User: The target is the VHS1009 protein.

Target sequence: MLNQKWRELIKKHTGEDVKAFTVGDNQLLVKVSDMFQGLNVMGFFTEQGKTIDVREDGLLITLD

Starting nanobody, numbered sequentially along the chain: EVQLVESGGGLVQPGGSLRLSCAASGRISSFNLLAWYRQAPGKGRELVAGILPRDVTMYADSVKGRFTISRDNAKNTLYLQMNSLRPEDTAVYYCAAFRPPRPGYYSIRRDDMNYWGQGTLVTVSS

Co-folded model of the target and the binder:
């Protein structure tokens, strides 16, 4: 499943074990528990050129 | 090699504003994460705000809506605009910069930033 692939990559690259949920066709909502986890996940995705919307309910990543 | 030097700290009354600056001797555009931390007397150092490429930002809940992190790559400077200051914002504020050891590998812990400034004291008191 798409969210499981991304959760595994996040864990591999940041060490963070996060909840993630597929949104629509090409977005991932990542739940973060603290600022370090948030910045680590954001760093991983921004380095890949993904768009991030920082929301109160998590980080909304556009994967395409 | 990069050196970071903070300025703009001082004494301010509650409800006031300050703008902190962090001048870098190297190119701040070369870092993947720029951040402000603070350390209050008798407490651990805490992350206050971070800024990533394309100006993606994140804030601690305690400062959200009152503080704004920004950068000016041409001036090689990171900023923290602090509004509606409260006594609990009293701390030494540090700027910091991080570059992952491998592309895409972010495992930032409290003390893992590559470069730190010396700190600037902000005191919020009557």
């Amino acid at each position: 499943m798409l969210n499981q692939k991304w959760r595994e990559l996040i864990k591999k690259h940041t060490g963070e074990d996060v909840k993630a949920f597929t949104v629509g066709d090409n977005q991932l909502l990542v739940k973060v528990s603290d600022m370090f986890q948030g910045l680590n996940v954001m760093g991983f995705f921004t380095e890949q050129g993904k768009t991030i919307d920082v929301r109160e309910d998590g980080l909304l990543i556009t994967l395409d | 090699e990069v050196q970071l030097v903070e300025s703009g700290g001082g004494l301010v009354q509650p409800g006031g504003s300050l703008r902190l600056s962090c001048a870098a001797s190297g190119r701040i555009s070369s870092f993947n994460l720029l951040a402000w931390y603070r350390q209050a007397p008798g407490k651990g150092r805490e992350l206050v705000a971070g800024i990533l490429p394309r100006d993606v930002t994140m804030y601690a809940d305690s400062v959200k809506g009152r503080f704004t992190i920004s950068r000016d790559n041409a001036k090689n400077t990171l900023y923290l605009q602090m509004n509606s200051l409260r006594p609990e914002d009293t701390a030494v504020y540090y700027c910091a910069a991080f570059r992952p050891p491998r592309p895409g590998y972010y495992s930032i812990r409290r003390d893992d930033m590559n470069y730190w400034g010396q700190g600037t004291l902000v005191t919020v008191s009557s």

Advisor: Every structure and binding outcome discussed here is a computational prediction, not a measurement.

User: In the first round, is V56F predicted to bind more tightly or more loosely than the starting design?

Advisor: Neither; it is predicted to bind about as well. The binder's Val56, in CDR2, rests against target Met42. Phenylalanine also reaches target Thr46 and Ile52, and binder Asn32 gains a hydrogen bond to target Glu47. The extra contact brings no clear benefit, so valine stays.

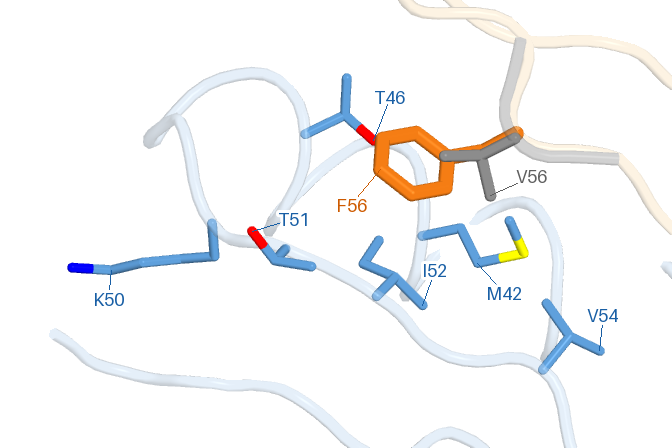
V56F, with the old side chain gray, the new one orange, and target residues including Met42, Thr46 and Ile52 blue. The close-ups each come from a single predicted structure, whose polar contacts are dashed; the description keeps to bonds found in a majority of the models.

User: How does binding shift, if at all, with M58W?

Advisor: Predicted binding shifts downward. Met58 in CDR2 lies against the target's helical residues Met35, Gly38, Leu39 and Met42. Tryptophan keeps these and adds target Val54 and Leu59, but a rigid double ring may fit this surface less comfortably than a flexible chain. Methionine stays.

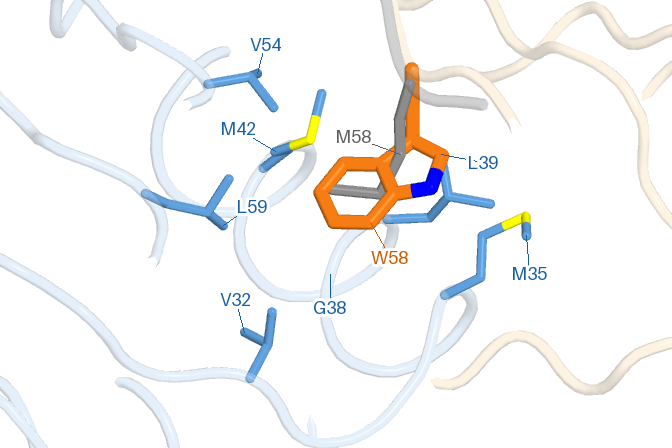
M58W among target residues including Met35, Leu39, Met42, Val54 and Leu59.

User: Could I108L cost the binder some of its grip?

Advisor: No, the modelled grip stays as before. Ile108 in CDR3 touches target Phe36 and Asn40, and its backbone hydrogen-bonds to Asn40. Leucine gives up only the packing against Asn40, while binder Gly104 gains a backbone hydrogen bond to target His13. The two similar side chains seem interchangeable, and isoleucine remains.

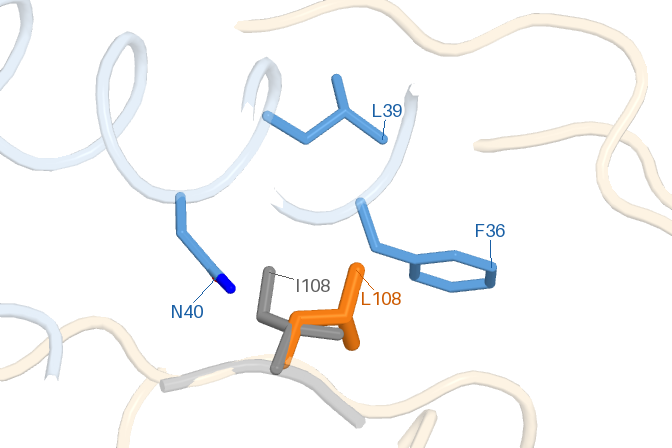
I108L beside target Phe36, Leu39 and Asn40.

User: Would one expect R54W to bind less well than the running best?

Advisor: Yes, weaker binding is expected. Arg54 in CDR2 leans on target Gly49 and hydrogen-bonds to the backbone of Gly49 and Lys50. Tryptophan cannot be placed reliably, so its contacts are uncertain. Losing arginine's long polar reach is a plausible cause, and the replacement is dropped.

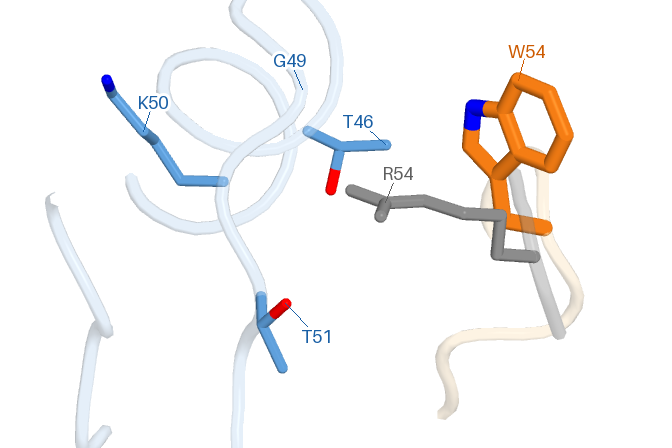
R54W near target Thr46, Gly49, Lys50 and Thr51.

User: Does F98Y bind more tightly or more loosely than the running best?

Advisor: More tightly, in the prediction. Neither phenylalanine nor tyrosine at this CDR3 position touches the target consistently, although binder Asn32 gains a hydrogen bond to target Glu47. That bond also appears with V56F, without benefit, so the contacts do not explain the gain. F98Y is carried forward.

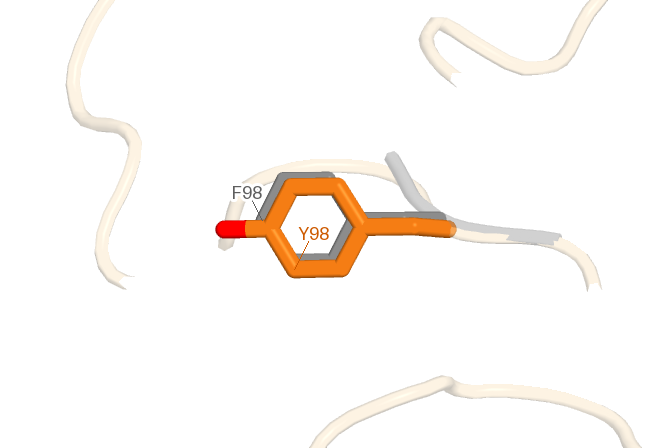
F98Y, with no target residue near enough to be drawn.

User: Which way, if any, does L52V move binding?

Advisor: Computed binding moves upward. In the running best, Leu52 of CDR2 touches only target Met42, whereas valine meets Met42, Gly43 and Thr46. Binder Pro53 now nestles against target Thr46 and Glu47, and binder Arg54 against Thr46. Arg54 loses its bond to the backbone of target Lys50, and binder Ile108 its packing against target Asn40. The shorter side chain probably lets the loop settle closer to the helix. L52V joins the running best.

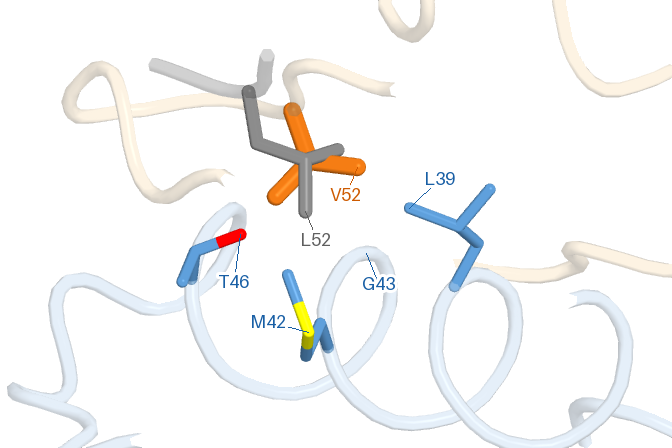
L52V facing target Leu39, Met42, Gly43 and Thr46.

User: Could R110P loosen the binder's hold?

Advisor: Yes, the predicted hold loosens. Both arginine and proline at this CDR3 position touch target Phe36. Despite gains at binder Gly104 and Ile108, binder Asn32 and Pro53 lose contacts with target Glu47, and binder Tyr105 with target His13. Proline restricts the backbone and may distort the loop, so arginine stays.

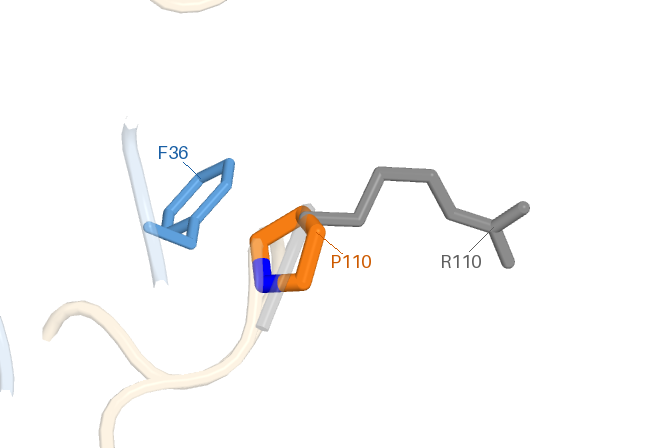
R110P next to target Phe36.

User: Should weaker binding be anticipated from I108V?

Advisor: No, comparable binding is anticipated. Binder Ile108 now touches target Phe36 and Leu39. Valine loses Leu39 but keeps Phe36 and the backbone hydrogen bond to target Asn40, which may be the contacts that matter most here. The running best is unchanged.

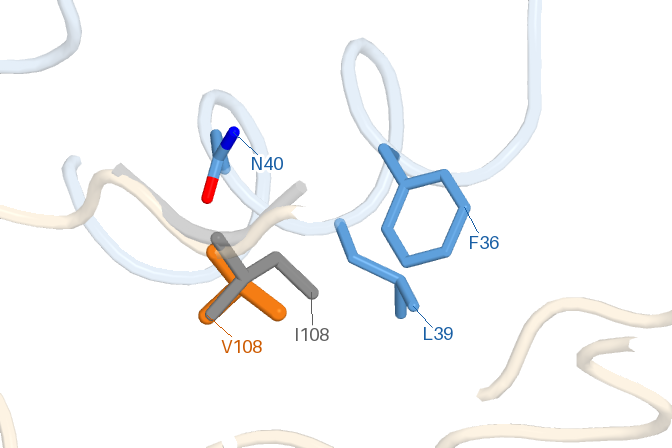
I108V with target Phe36, Leu39 and Asn40.

User: Is binding tighter or looser with I108Y?

Advisor: It is predicted to be looser. Tyrosine keeps isoleucine's contacts and also presses against target Asn40. However, binder Ser107 loses its backbone hydrogen bond to Asn40, and binder Arg109 its salt bridge to target Asp34. The bulky ring may displace its neighbours, and isoleucine is retained.

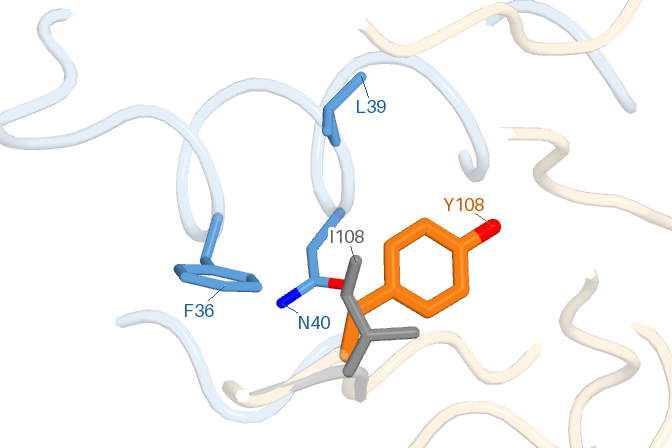
I108Y alongside target Phe36, Leu39 and Asn40.

User: What shift in binding, if any, comes with Y105G?

Advisor: Predicted binding falls sharply. Tyr105 in CDR3 lies against target His13, which glycine hardly reaches. Binder Val52, Pro53 and Ser107 also lose contacts along the target helix. Glycine probably both removes a useful packing surface and makes the loop too flexible. Tyrosine stays.

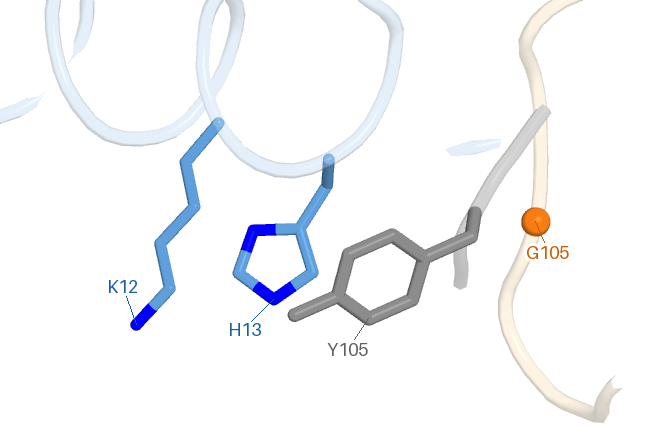
Y105G near target Lys12 and His13.

User: Could I108L cost any grip now that the running best carries F98Y and L52V?

Advisor: No, the computed grip again stays level. Leucine preserves the contacts with target Phe36 and Leu39 and the backbone bond to Asn40, and adds packing against Asn40. Binder Arg109 gains contact with target Glu16, while binder Ser107 loses its bond to Asn40. The changes appear to balance, so isoleucine remains.

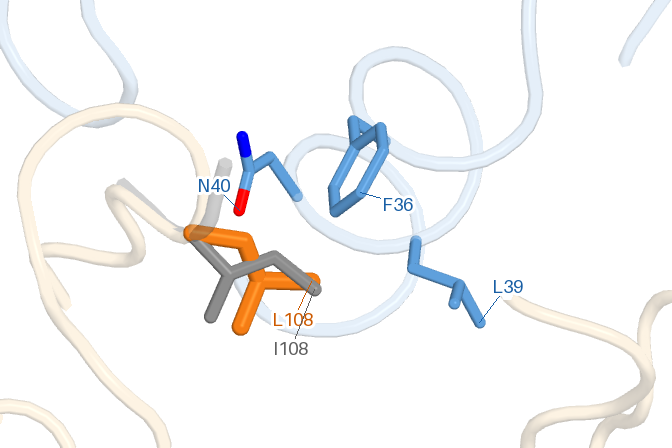
I108L shown with target Phe36, Leu39 and Asn40.

User: Would one anticipate R109N to bind less well?

Advisor: Yes, much weaker binding is predicted. Arg109 in CDR3 forms salt bridges with Glu16 and Asp34 in the target's loops and rests on target Phe36. Short, neutral asparagine makes neither bridge and only grazes Phe36. Binder Arg110 picks up a bridge to Asp34, apparently a poor substitute for a charge spanning both acidic residues. Arg109 is kept.

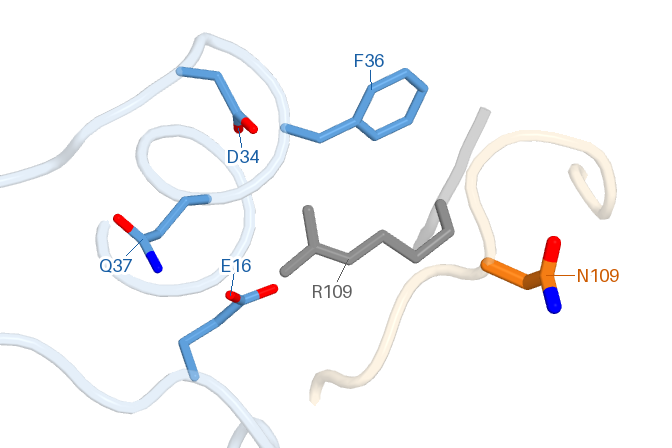
R109N with target Glu16, Asp34, Phe36 and Gln37.

User: Does Y105T hold the target more tightly or more loosely?

Advisor: More loosely, as modelled. Threonine only brushes target His13, where tyrosine makes full contact, and binder Val52, Pro53 and Ser107 lose the same contacts as with glycine. The penalty is smaller than glycine's, but threonine seems too short to replace the ring. It is not adopted.

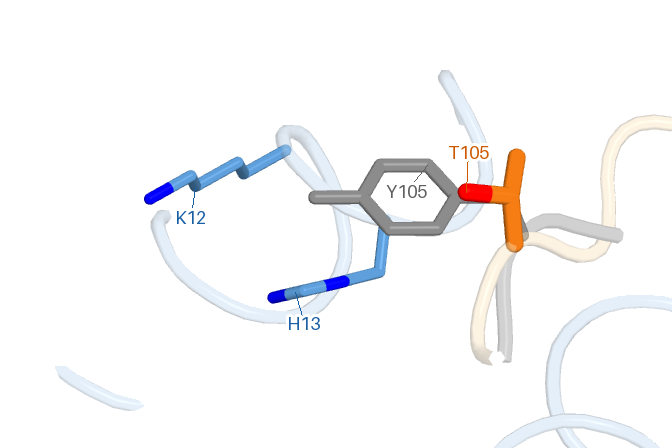
Y105T beside target Lys12 and His13.

User: How does binding respond to Y106T?

Advisor: It is predicted to decline. Tyr106 in CDR3 spreads across target Asn40, Gly43, Phe44 and Glu47, hydrogen-bonds to Glu47, and shares a backbone-to-backbone bond with target His13. Threonine is left with a hydrogen bond to the His13 backbone. New salt bridges from binder Arg110 to target Glu16 and Asp34 apparently cannot make up for the ring's broad coverage, so tyrosine stays.

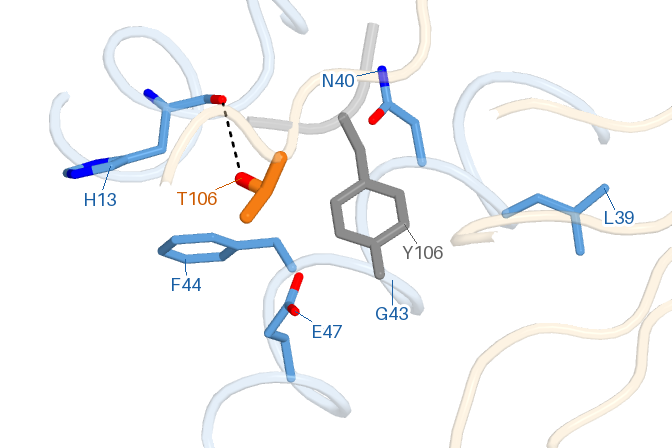
Y106T among target residues including His13, Asn40, Phe44 and Glu47.

User: Might Y105L take away some grip?

Advisor: Yes, the modelled grip loosens. Leucine touches target His13 as tyrosine does, yet binder Val52 loses contact with target Thr46, binder Ser107 its bond to target Asn40, and binder Arg109 its bridge to target Asp34. Together with glycine and threonine, this suggests that tyrosine's flat ring helps seat the loop. The running best stands.

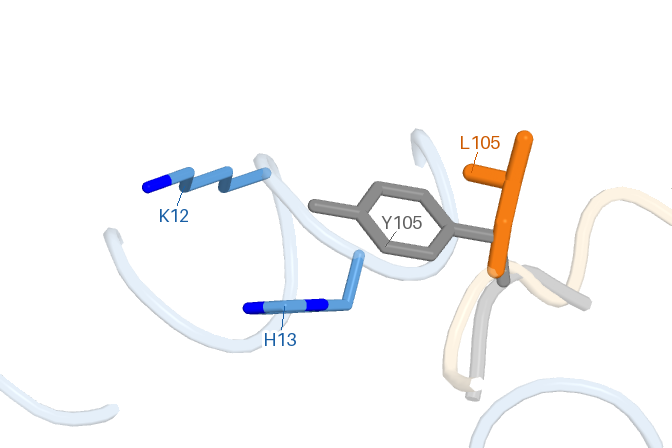
Y105L next to target Lys12 and His13.

User: Is G50A expected to bind less well than the running best?

Advisor: Yes, weaker binding is expected. Gly50 in CDR2 scarcely meets target Met35 and Leu39. Alanine makes proper contact with Leu39, as does binder Met58, but binder Val52, Pro53 and Tyr106 lose packing against target Gly43, Glu47 and Phe44, respectively. Even a methyl group may wedge the helix away, and glycine is kept.

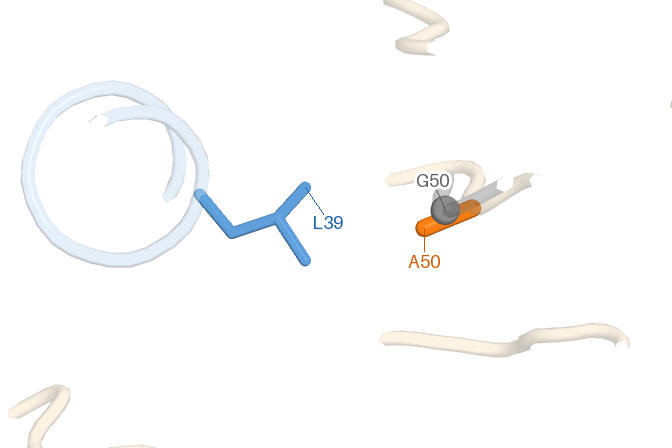
G50A facing target Leu39.

User: Does P53S make binding tighter or looser?

Advisor: Tighter, according to the prediction. Pro53 in CDR2 touches target Thr46 and Glu47 and makes a backbone hydrogen bond to Thr46. Serine keeps only the packing against Thr46, while binder Asn32 switches its hydrogen bond from Glu47 to Thr46. Binder Val52 and Arg54 also shed contacts, so the gain has no obvious explanation there; freeing the backbone from proline's ring may help. P53S enters the running best.

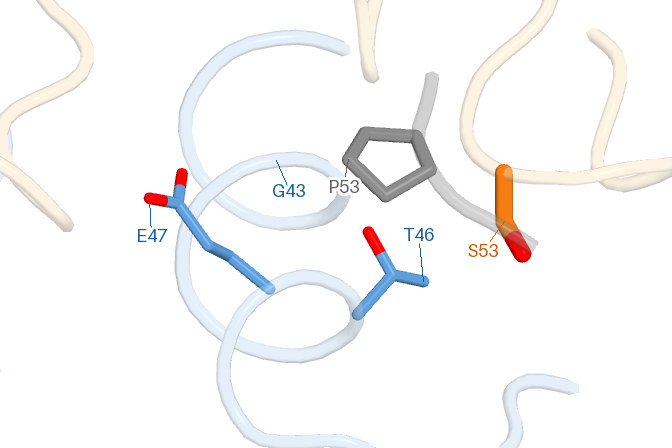
P53S near target Gly43, Thr46 and Glu47.

User: Does binding shift with P103L, and in which direction?

Advisor: Computed binding shifts downward. Pro103 in CDR3 only skims target Glu47. Leucine makes fuller contact, but binder Ser107 loses its backbone bond to target Asn40. A greasy side chain offers little to a charged glutamate, and proline may help shape this loop. Proline stays.

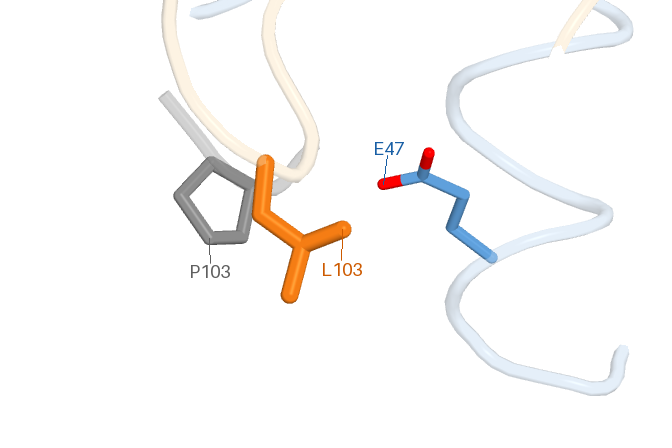
P103L beside target Glu47.

User: Could V52W cost the binder some of its hold?

Advisor: Yes, the predicted hold loosens greatly. Binder Val52 touches target Met42 and Thr46, and tryptophan adds Leu39 and Gly43. Although other contacts appear, binder Asn32 and Ser53 lose theirs with target Thr46, and binder Val56 with target Ile52. Since valine also beats leucine, bulk here probably keeps CDR2 from seating against the helix. Valine remains.

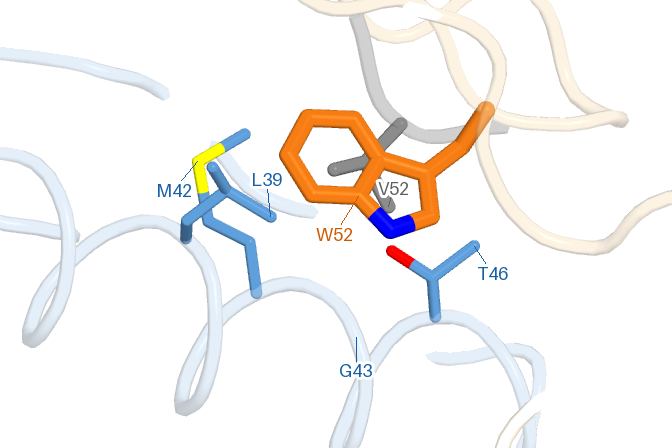
V52W against target Leu39, Met42, Gly43 and Thr46.

User: Which design comes out best overall?

Advisor: The one carrying L52V, P53S and F98Y. It is predicted to bind far better than the starting nanobody, and its interface is modelled with confidence.

Final sequence: EVQLVESGGGLVQPGGSLRLSCAASGRISSFNLLAWYRQAPGKGRELVAGIVSRDVTMYADSVKGRFTISRDNAKNTLYLQMNSLRPEDTAVYYCAAYRPPRPGYYSIRRDDMNYWGQGTLVTVSS

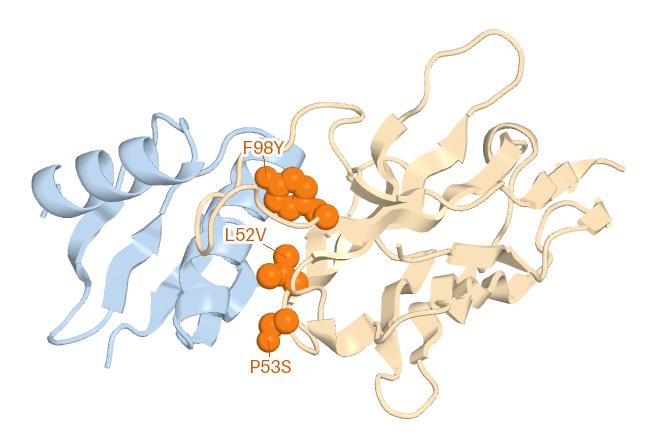
The final complex, with the target pale blue, the binder pale orange, and the side chains changed by L52V, P53S and F98Y as orange spheres.

User: What does this target want from a binder?

Advisor: The predictions favor a close, largely hydrophobic fit along the target's helical stretch from Met35 to Glu47. Binder Leu33, Leu47 and Met58 cover the patch around target Met35, Phe36 and Leu39, while binder Val52, Ser53 and Val56 cover the region of target Met42 and Thr46, supported by hydrogen bonds from binder Asn32. In CDR2, they favor glycine at 50, valine at 52 and serine at 53, with arginine at 54 and methionine at 58 preferred to tryptophan.

In CDR3, they favor tyrosine at 105 against target His13, tyrosine at 106 across the helix, and arginine at 109 bridging target Glu16 and Asp34. Binder position 108 accepts isoleucine, leucine or valine against target Phe36, and tyrosine is preferred to phenylalanine at binder position 98 despite making no consistent contact.

They argue against removing the binder's rings at 105 and 106 or its charge at 109, adding bulk at 50, 52, 58 or 108, introducing proline at 110, and exchanging proline for leucine at 103. Several larger side chains touch more of the target yet weaken predicted binding, so a replacement is best judged by how the whole interface responds.